# A minibinder against a lumazine-binding protein

## The starting design and its footprint

The starting design was an 84-residue minibinder that lay with its third and fourth helices against a lumazine-binding protein from Pseudomonadota. All structures and binding outcomes described here were computed, and none was measured.

Target sequence: MTKNLKTVPTYDYQDVVATVQKYVDGIRIGSAETCAEAFHEQAVYFGVADGEVSGGGVQTFYDFLRQNGKAPDVVAQIDVLAITPTTAVVRVDLENDSIGADYNDYVTLLKVGGVWKVIAKVYHQFGN

Starting binder sequence: SLFDYLAKFFTEEILEAMTDEELKELQEALKEMLRAAIELGEENPEDAEFYREMKAFLKSVIQKVAQVRFARLQSGSSSSDANN

In silico complex, binder last:
Amino acid sequence: MTKNLKTVPTYDYQDVVATVQKYVDGIRIGSAETCAEAFHEQAVYFGVADGEVSGGGVQTFYDFLRQNGKAPDVVAQIDVLAITPTTAVVRVDLENDSIGADYNDYVTLLKVGGVWKVIAKVYHQFGN
Amino acid sequence: SLFDYLAKFFTEEILEAMTDEELKELQEALKEMLRAAIELGEENPEDAEFYREMKAFLKSVIQKVAQVRFARLQSGSSSSDANN
Repeated sequence: MTKNLKTVPTYDYQDVVATVQKYVDGIRIGSAETCAEAFHEQAVYFGVADGEVSGGGVQTFYDFLRQNGKAPDVVAQIDVLAITPTTAVVRVDLENDSIGADYNDYVTLLKVGGVWKVIAKVYHQFGN
Repeated sequence: SLFDYLAKFFTEEILEAMTDEELKELQEALKEMLRAAIELGEENPEDAEFYREMKAFLKSVIQKVAQVRFARLQSGSSSSDANN
């Protein structure tokens, strides 16, 4: 019960958004190194391609970035959907990546050692 | 339309016959054309529908090229890594 305590301080929301913004910034400039500041080394990402699950460890996402270069026209909206002291779920509505594709991402984060990192990205790619 | 006609020259079969370097060069050229189409569309709002169609076409071809390149990267790494 019983006191109406605030469970997550505002700066955790701000840190989560800032972490996810590094992911978007890395896409904009085509920098795997910038994205890697946001992702845990064990992070995974998955989506559906041709009716099948596609994805893997985050290194394959970094390979994508290196192959496809910058996305100077990328725009993104970042919304925190859920947060606890050590977990977060964030939606990213992203348009115009390095291949002109648009996405809705669900990005999950963990806070480990005081630092928020993305541990999983599940995405929908629009168009073809 | 013009772009529906042009799309016939960028099928997956045609792209899969190109070398990695040819695909890279094509993708880079298409991205420059997309950037130009974005700028021209912003500068010429009266012609917005034309530039919208051009951007959609260019994005479609870029994505096909990227798909071929990425699939080769995923499978080519096993060829290069596993045996050599």

On binder helix 3, Q27 hydrogen-bonded to target N68, and K31 to the backbone of target N68, K70 and S98. Binder R35 and I38 met target D73. On helix 4, binder K59, I62, Q63 and A66 covered the target's N96–A101 loop, while R69, F70 and L73 rested on the helical face formed by target T60, D63, F64 and Q67.

Each step mutated the baseline, meaning the best binder up to that point.

## Around target D73 and the helical face

Step 1 introduced R35H and F70R, and predicted binding deteriorated sharply from the baseline. Binder R35 had formed a salt bridge with target D73, and F70 had packed against target T60 and F64. The variant had no reliable pose. A charged arginine plausibly suited that nonpolar contact poorly, although this step could not separate the mutations.

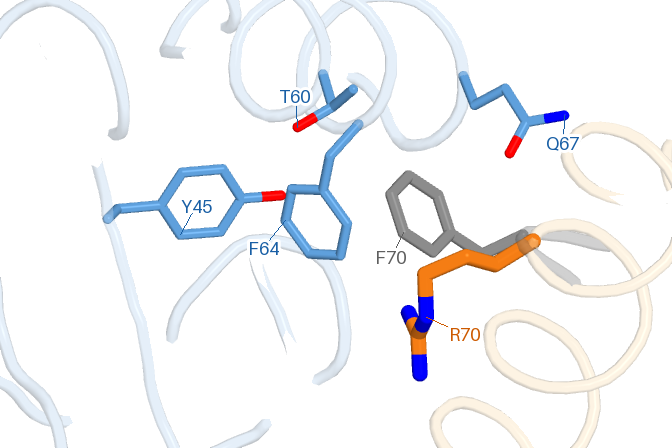
F70R overlaid on the baseline pose near target Y45, T60, F64 and Q67, with the old side chain gray, the new one orange and target residues blue. Each close-up shows one of several predicted models, with close polar atoms joined by dashes; a bond that most other predictions lack is treated as absent in the text.

With E21P and R35H in place at step 2, the binder was predicted to outbind the baseline. Position 21 made no lasting target contact in either form. H35 replaced the salt bridge with a hydrogen bond to target D73 and packed against target P72, while binder Q63 gained a hydrogen bond to target N128. Histidine's compact, polar ring may fit well between a proline and a carboxylate. Both mutations were carried forward, and suspicion for step 1 shifted to F70R.

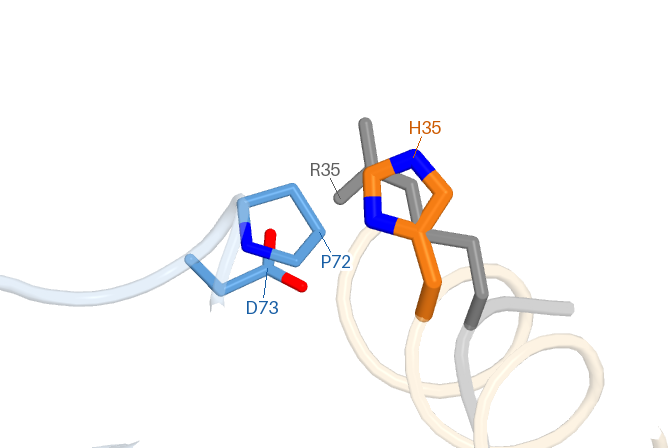
R35H beside target P72 and D73.

Step 3 paired E39Q with F70R, and predicted binding went down steeply. Binder E39 had no regular target partner, whereas F70 had covered target T60 and F64. Once again, an arginine at 70 came with an unresolved pose.

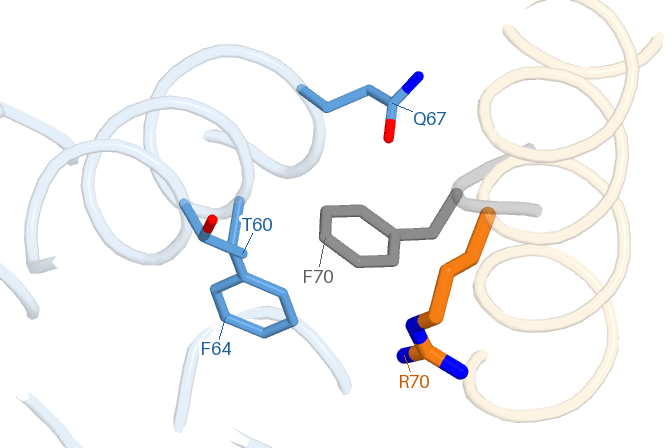
F70R overlaid on the baseline pose near target T60, F64 and Q67.

For I38Y and R69L in step 4, predicted binding fell below the baseline. Y38 kept the isoleucine's contact with target D73 and also reached target N96, but binder H35 moved its packing from target P72 to D73. L69 lay against target Q67 without the arginine's hydrogen bond to its backbone, which a leucine side chain cannot make. Either that loss or crowding by tyrosine could have been responsible.

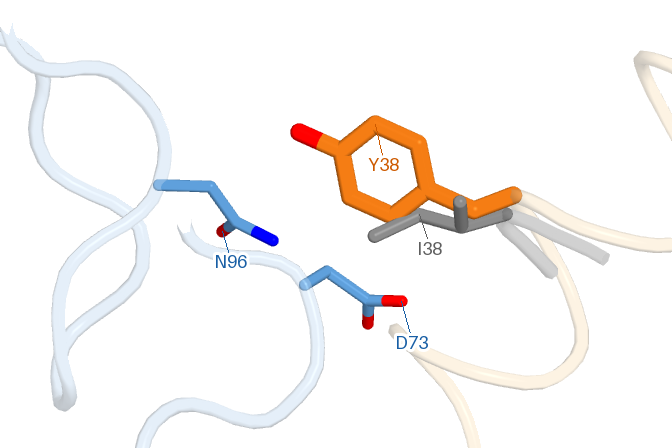
I38Y beside target D73 and N96.

With R69L and F70M in step 5, the binder was expected to underperform the baseline badly. No trustworthy pose replaced the hydrogen bond to target Q67 and the packing on target T60 and F64. Since step 4 had held a pose with L69, flexible methionine may have been a poor substitute for the flat ring, despite being hydrophobic.

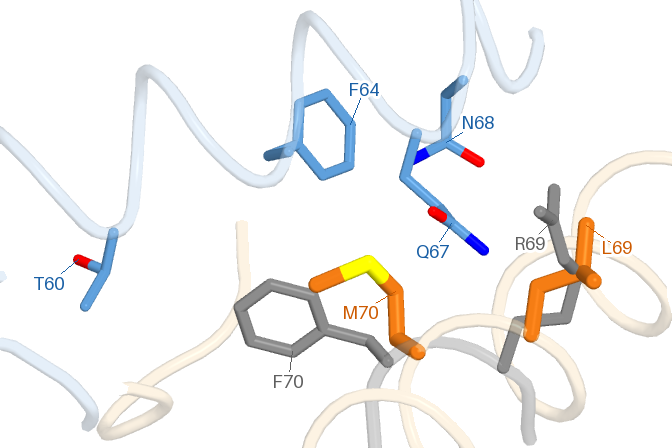
F70M and R69L with target T60, F64, Q67 and N68.

## The N96–A101 loop and its surroundings

Step 6 combined A56V, K59E and F70W, and modelled binding dropped a long way, leaving the pose uncertain. Binder A56 had only grazed target N128, while K59 had hydrogen-bonded to target N96 and packed against G100. Glutamate reversed that residue's charge, and tryptophan enlarged the ring facing target T60 and F64. Either could have disrupted the fit.

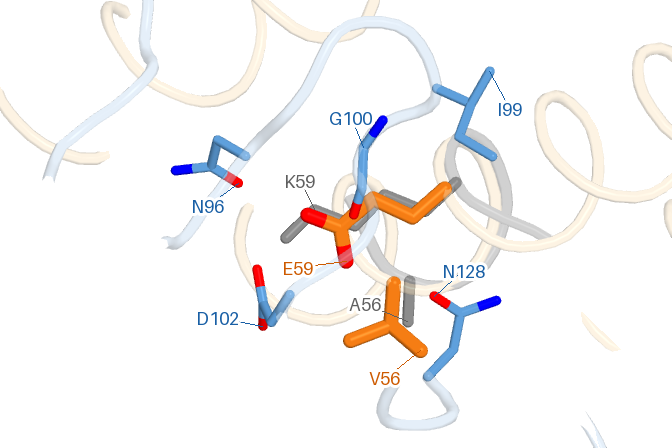
K59E and A56V overlaid on the baseline pose near target N96, I99, G100, D102 and N128.

For A66L, L73Y and D81S in step 7, the prediction was much weaker binding, with no dependable pose. Binder A66 had sat against target I99 and L73 against target D63 and Q67, while D81 had no settled contact. Both interface mutations added bulk, possibly more than the packed helix could accommodate.

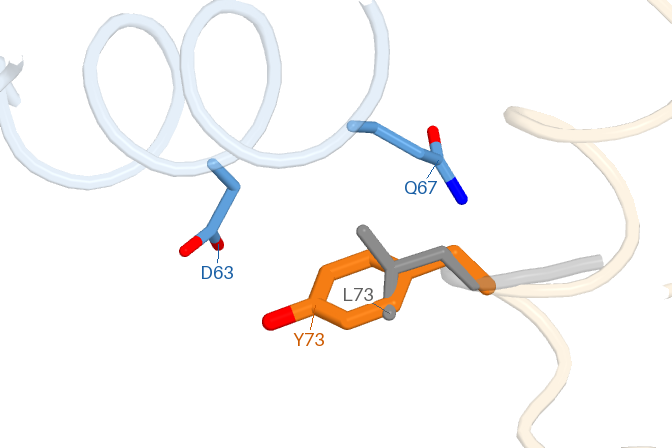
L73Y overlaid on the baseline pose near target D63 and Q67.

With K59Y and D81T at step 8, the binder was predicted to fall far short of the baseline, and its placement was unclear. Binder D81 lay in a loop outside the interface, so losing the lysine's contacts with target N96 and G100 was the likelier cause.

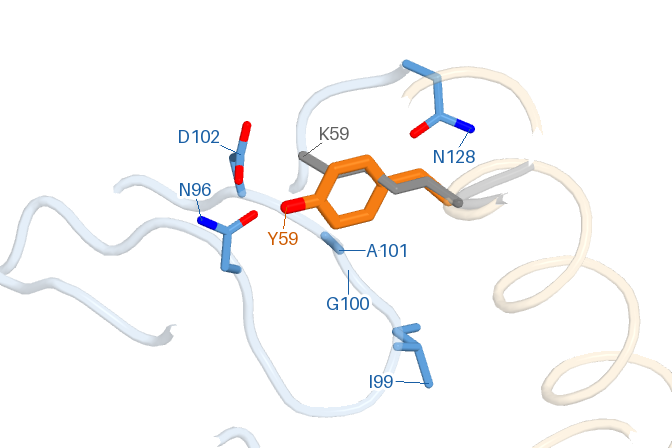
K59Y overlaid on the baseline pose near target N96, I99, G100, A101, D102 and N128.

Step 9 tried K59W with N84L, and computed binding went down heavily, again without a credible pose. Binder N84 had made no consistent contact. Glutamate, tyrosine and tryptophan at 59 had now all accompanied large losses, suggesting that this site suited a slender, flexible, positively charged hydrogen-bond donor.

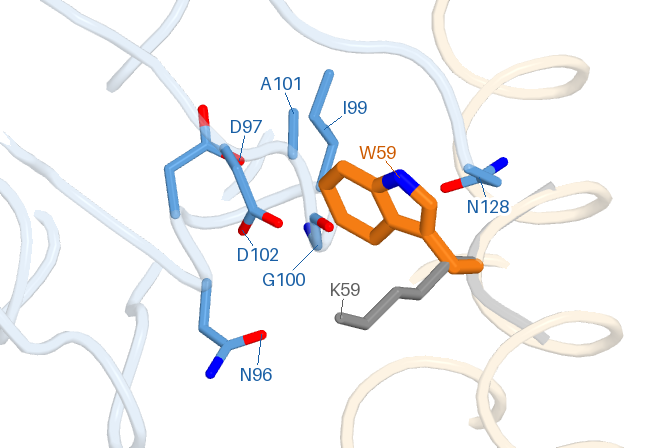
K59W overlaid on the baseline pose near target N96, D97, I99, G100, A101, D102 and N128.

For K31I and L34N in step 10, predicted binding deteriorated severely, and the binder could not be placed reliably. Binder K31 had bonded to the backbone of target N68, K70 and S98, whereas L34 only brushed target G100. Isoleucine offers no side-chain donor for backbone carbonyls, and asparagine at 34 may also have unsettled the helix.

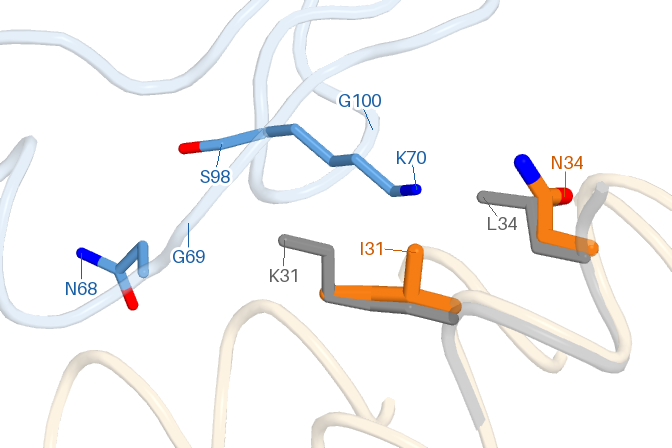
K31I and L34N overlaid on the baseline pose near target N68, G69, K70, S98 and G100.

## The rim, helix 4 and the binder's tail

With E39Q and Q74L at step 11, the binder was predicted to bind better than the baseline. The pose shifted, and Q39 formed a hydrogen bond to target D73 where glutamate had made no stable contact. A neutral amide can donate to an aspartate that a glutamate would repel. L74 gave up the glutamine's faint contact with target T60, and its contribution was unclear. Both mutations were kept, which further implicated F70R in step 3.

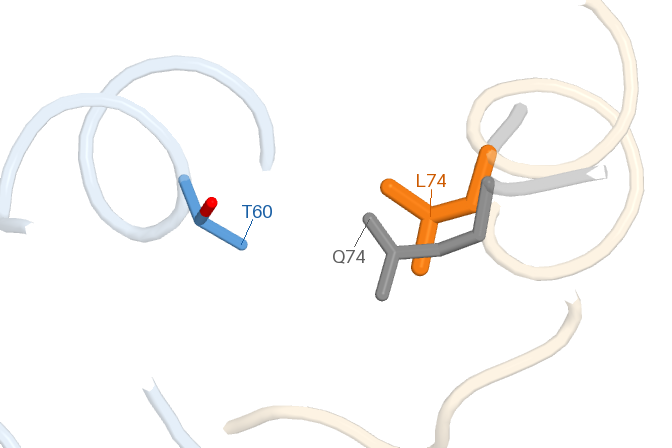
Q74L near target T60.

Step 12 brought Q27F, I62T and F70R, and expected binding went down sharply, with no convincing pose. Binder Q27 had hydrogen-bonded to target N68, I62 had packed against target I99, and F70 now covered target D63 as well as T60 and F64. The mutations removed a polar partner and made nonpolar contacts more polar, so each could have contributed.

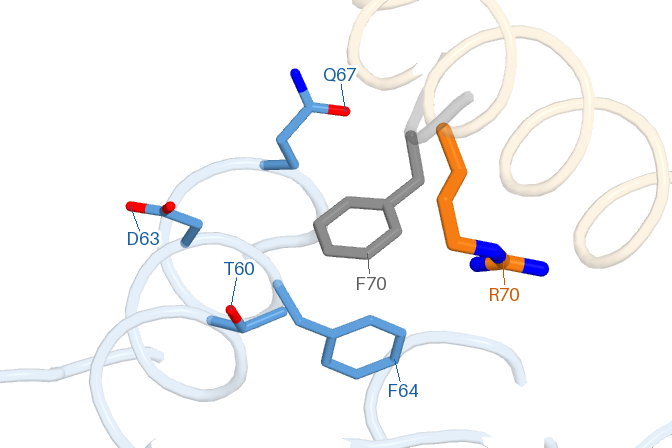
F70R overlaid on the baseline pose near target T60, D63, F64 and Q67.

For V68I, S79G and A82S in step 13, predicted binding improved on the baseline. None of the new residues held a contact with the target, and binder position 82 lost a marginal one with target S54. The contacts did not explain the gain. All three mutations entered the baseline.

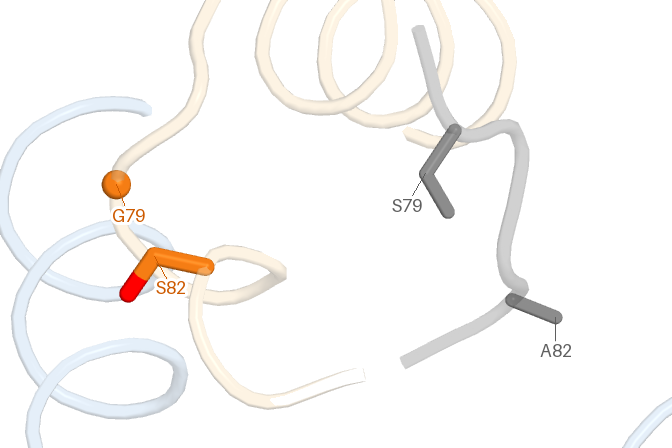
A82S and S79G, with the earlier binder overlaid on the new pose and no target residue close enough to draw.

## Around target N68, K70 and I99

With L34W, A66S and L73E at step 14, the binder was expected to underperform the baseline by a wide margin, and no clear pose emerged. Binder L34 had skimmed target G100, A66 had packed against target I99, and L73 against target Q67. Tryptophan may have crowded the loop, while serine and glutamate put polar groups at packing positions.

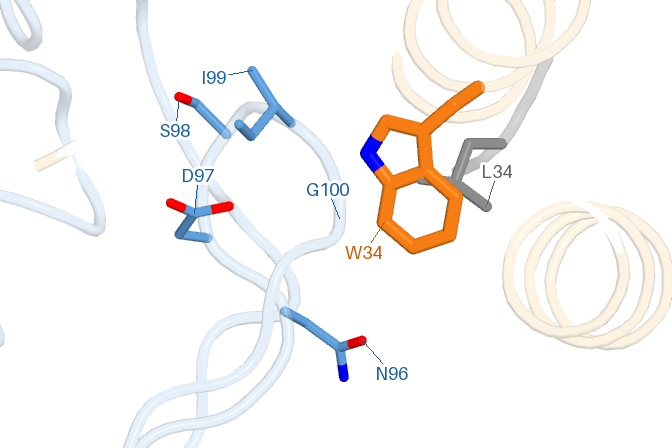
L34W with target N96, D97, S98, I99 and G100.

Step 15 combined K31R, A66S and L73F, and predicted binding went down. R31 lost the lysine's backbone hydrogen bonds and lay against target K70, bringing positive charges together. S66 traded packing on target I99 for a hydrogen bond to target N68. F73 touched target D63 as well as Q67, and binder F70 also reached Q67, but binder H35 left target P72. The added contacts apparently did not repay the losses, and charge alone seemed insufficient at 31.

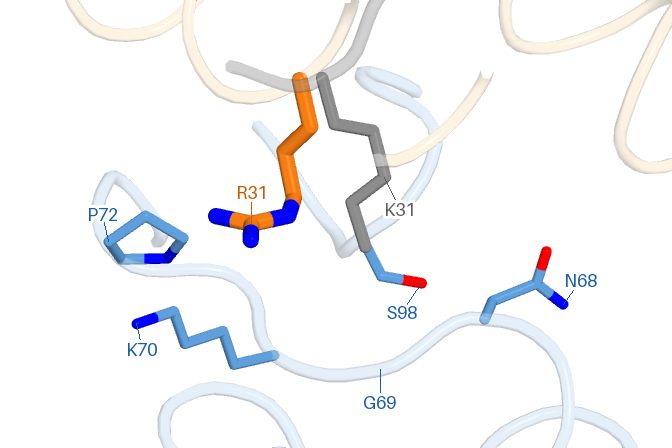
K31R among target N68, G69, K70, P72 and S98.

For K31H and I62L in step 16, modelled binding deteriorated greatly. H31 merely packed against target S98, without the backbone hydrogen bonds. L62 still met target I99, although binder Q63 lost its bond to target N128. Histidine probably lacked lysine's reach, but the altered shape at 62 may also have mattered.

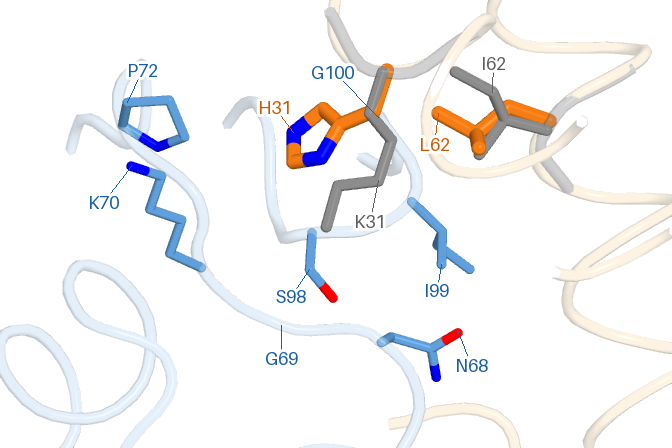
K31H and I62L with target N68, G69, K70, P72, S98, I99 and G100.

With Q63N, L73F and L74V at step 17, the binder was predicted to trail the baseline by far. Binder Q63 had packed against target I99 and hydrogen-bonded to its backbone and to target N128. The shorter N63 bonded to target Q125 instead. F73 again touched target D63 and Q67, V74 lost a slight contact with target T60, and binder R69 gained a hydrogen bond to target Q67. Letting go of I99 was a plausible cause, though it was not isolated.

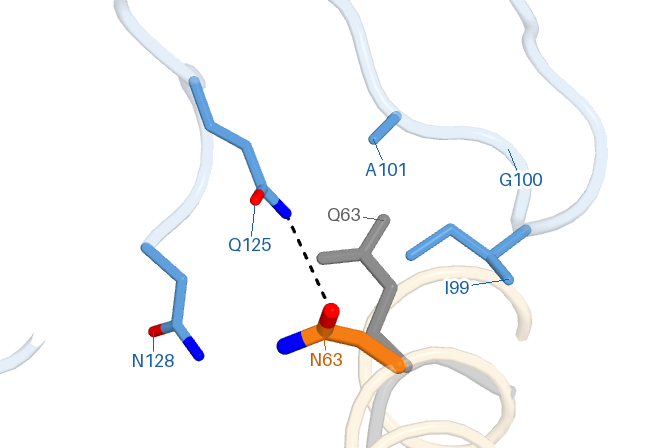
Q63N near target I99, G100, A101, Q125 and N128.

## The resulting interface

The best design came from step 13 and carried E21P, R35H, E39Q, V68I, Q74L, S79G and A82S. It had a confidently modelled interface and was predicted to bind far better than the start.

Final binder sequence: SLFDYLAKFFTEEILEAMTDPELKELQEALKEMLHAAIQLGEENPEDAEFYREMKAFLKSVIQKVAQIRFARLLSGSSGSDSNN

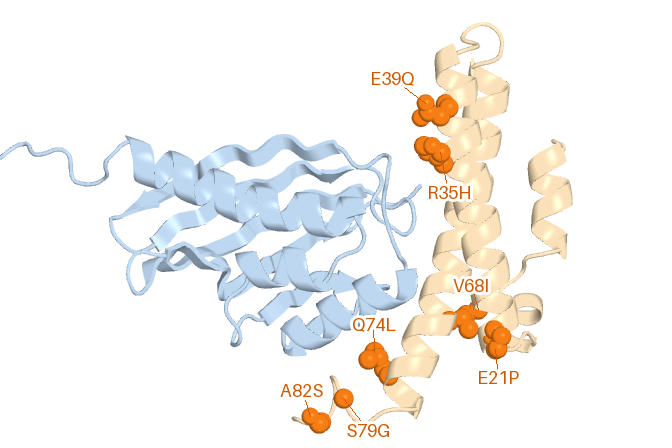
The whole final complex, with the target pale blue, the binder pale orange and side chains that differ from the start as orange spheres.

Because mutations always came in groups, preferences at single positions were inferences. The predictions favored lysine at binder 31 for the backbone of target N68, K70 and S98, and at 59 for target N96 and G100. Around target I99 they favored isoleucine at 62, glutamine's reach at 63 and a small alanine at 66. The target's helical face suited phenylalanine at binder 70 and leucine at 73, with Q27 and R69 supplying hydrogen bonds. Beside target D73, the favored binder residues were the neutral donors H35 and Q39, along with I38.

The predictions argued against replacing either lysine, even with arginine at 31, and against arginine, methionine or tryptophan at 70. Variants that shortened Q63, added bulk at 38, 66 or 73, or put polar side chains at 62 or 66 were also disfavored.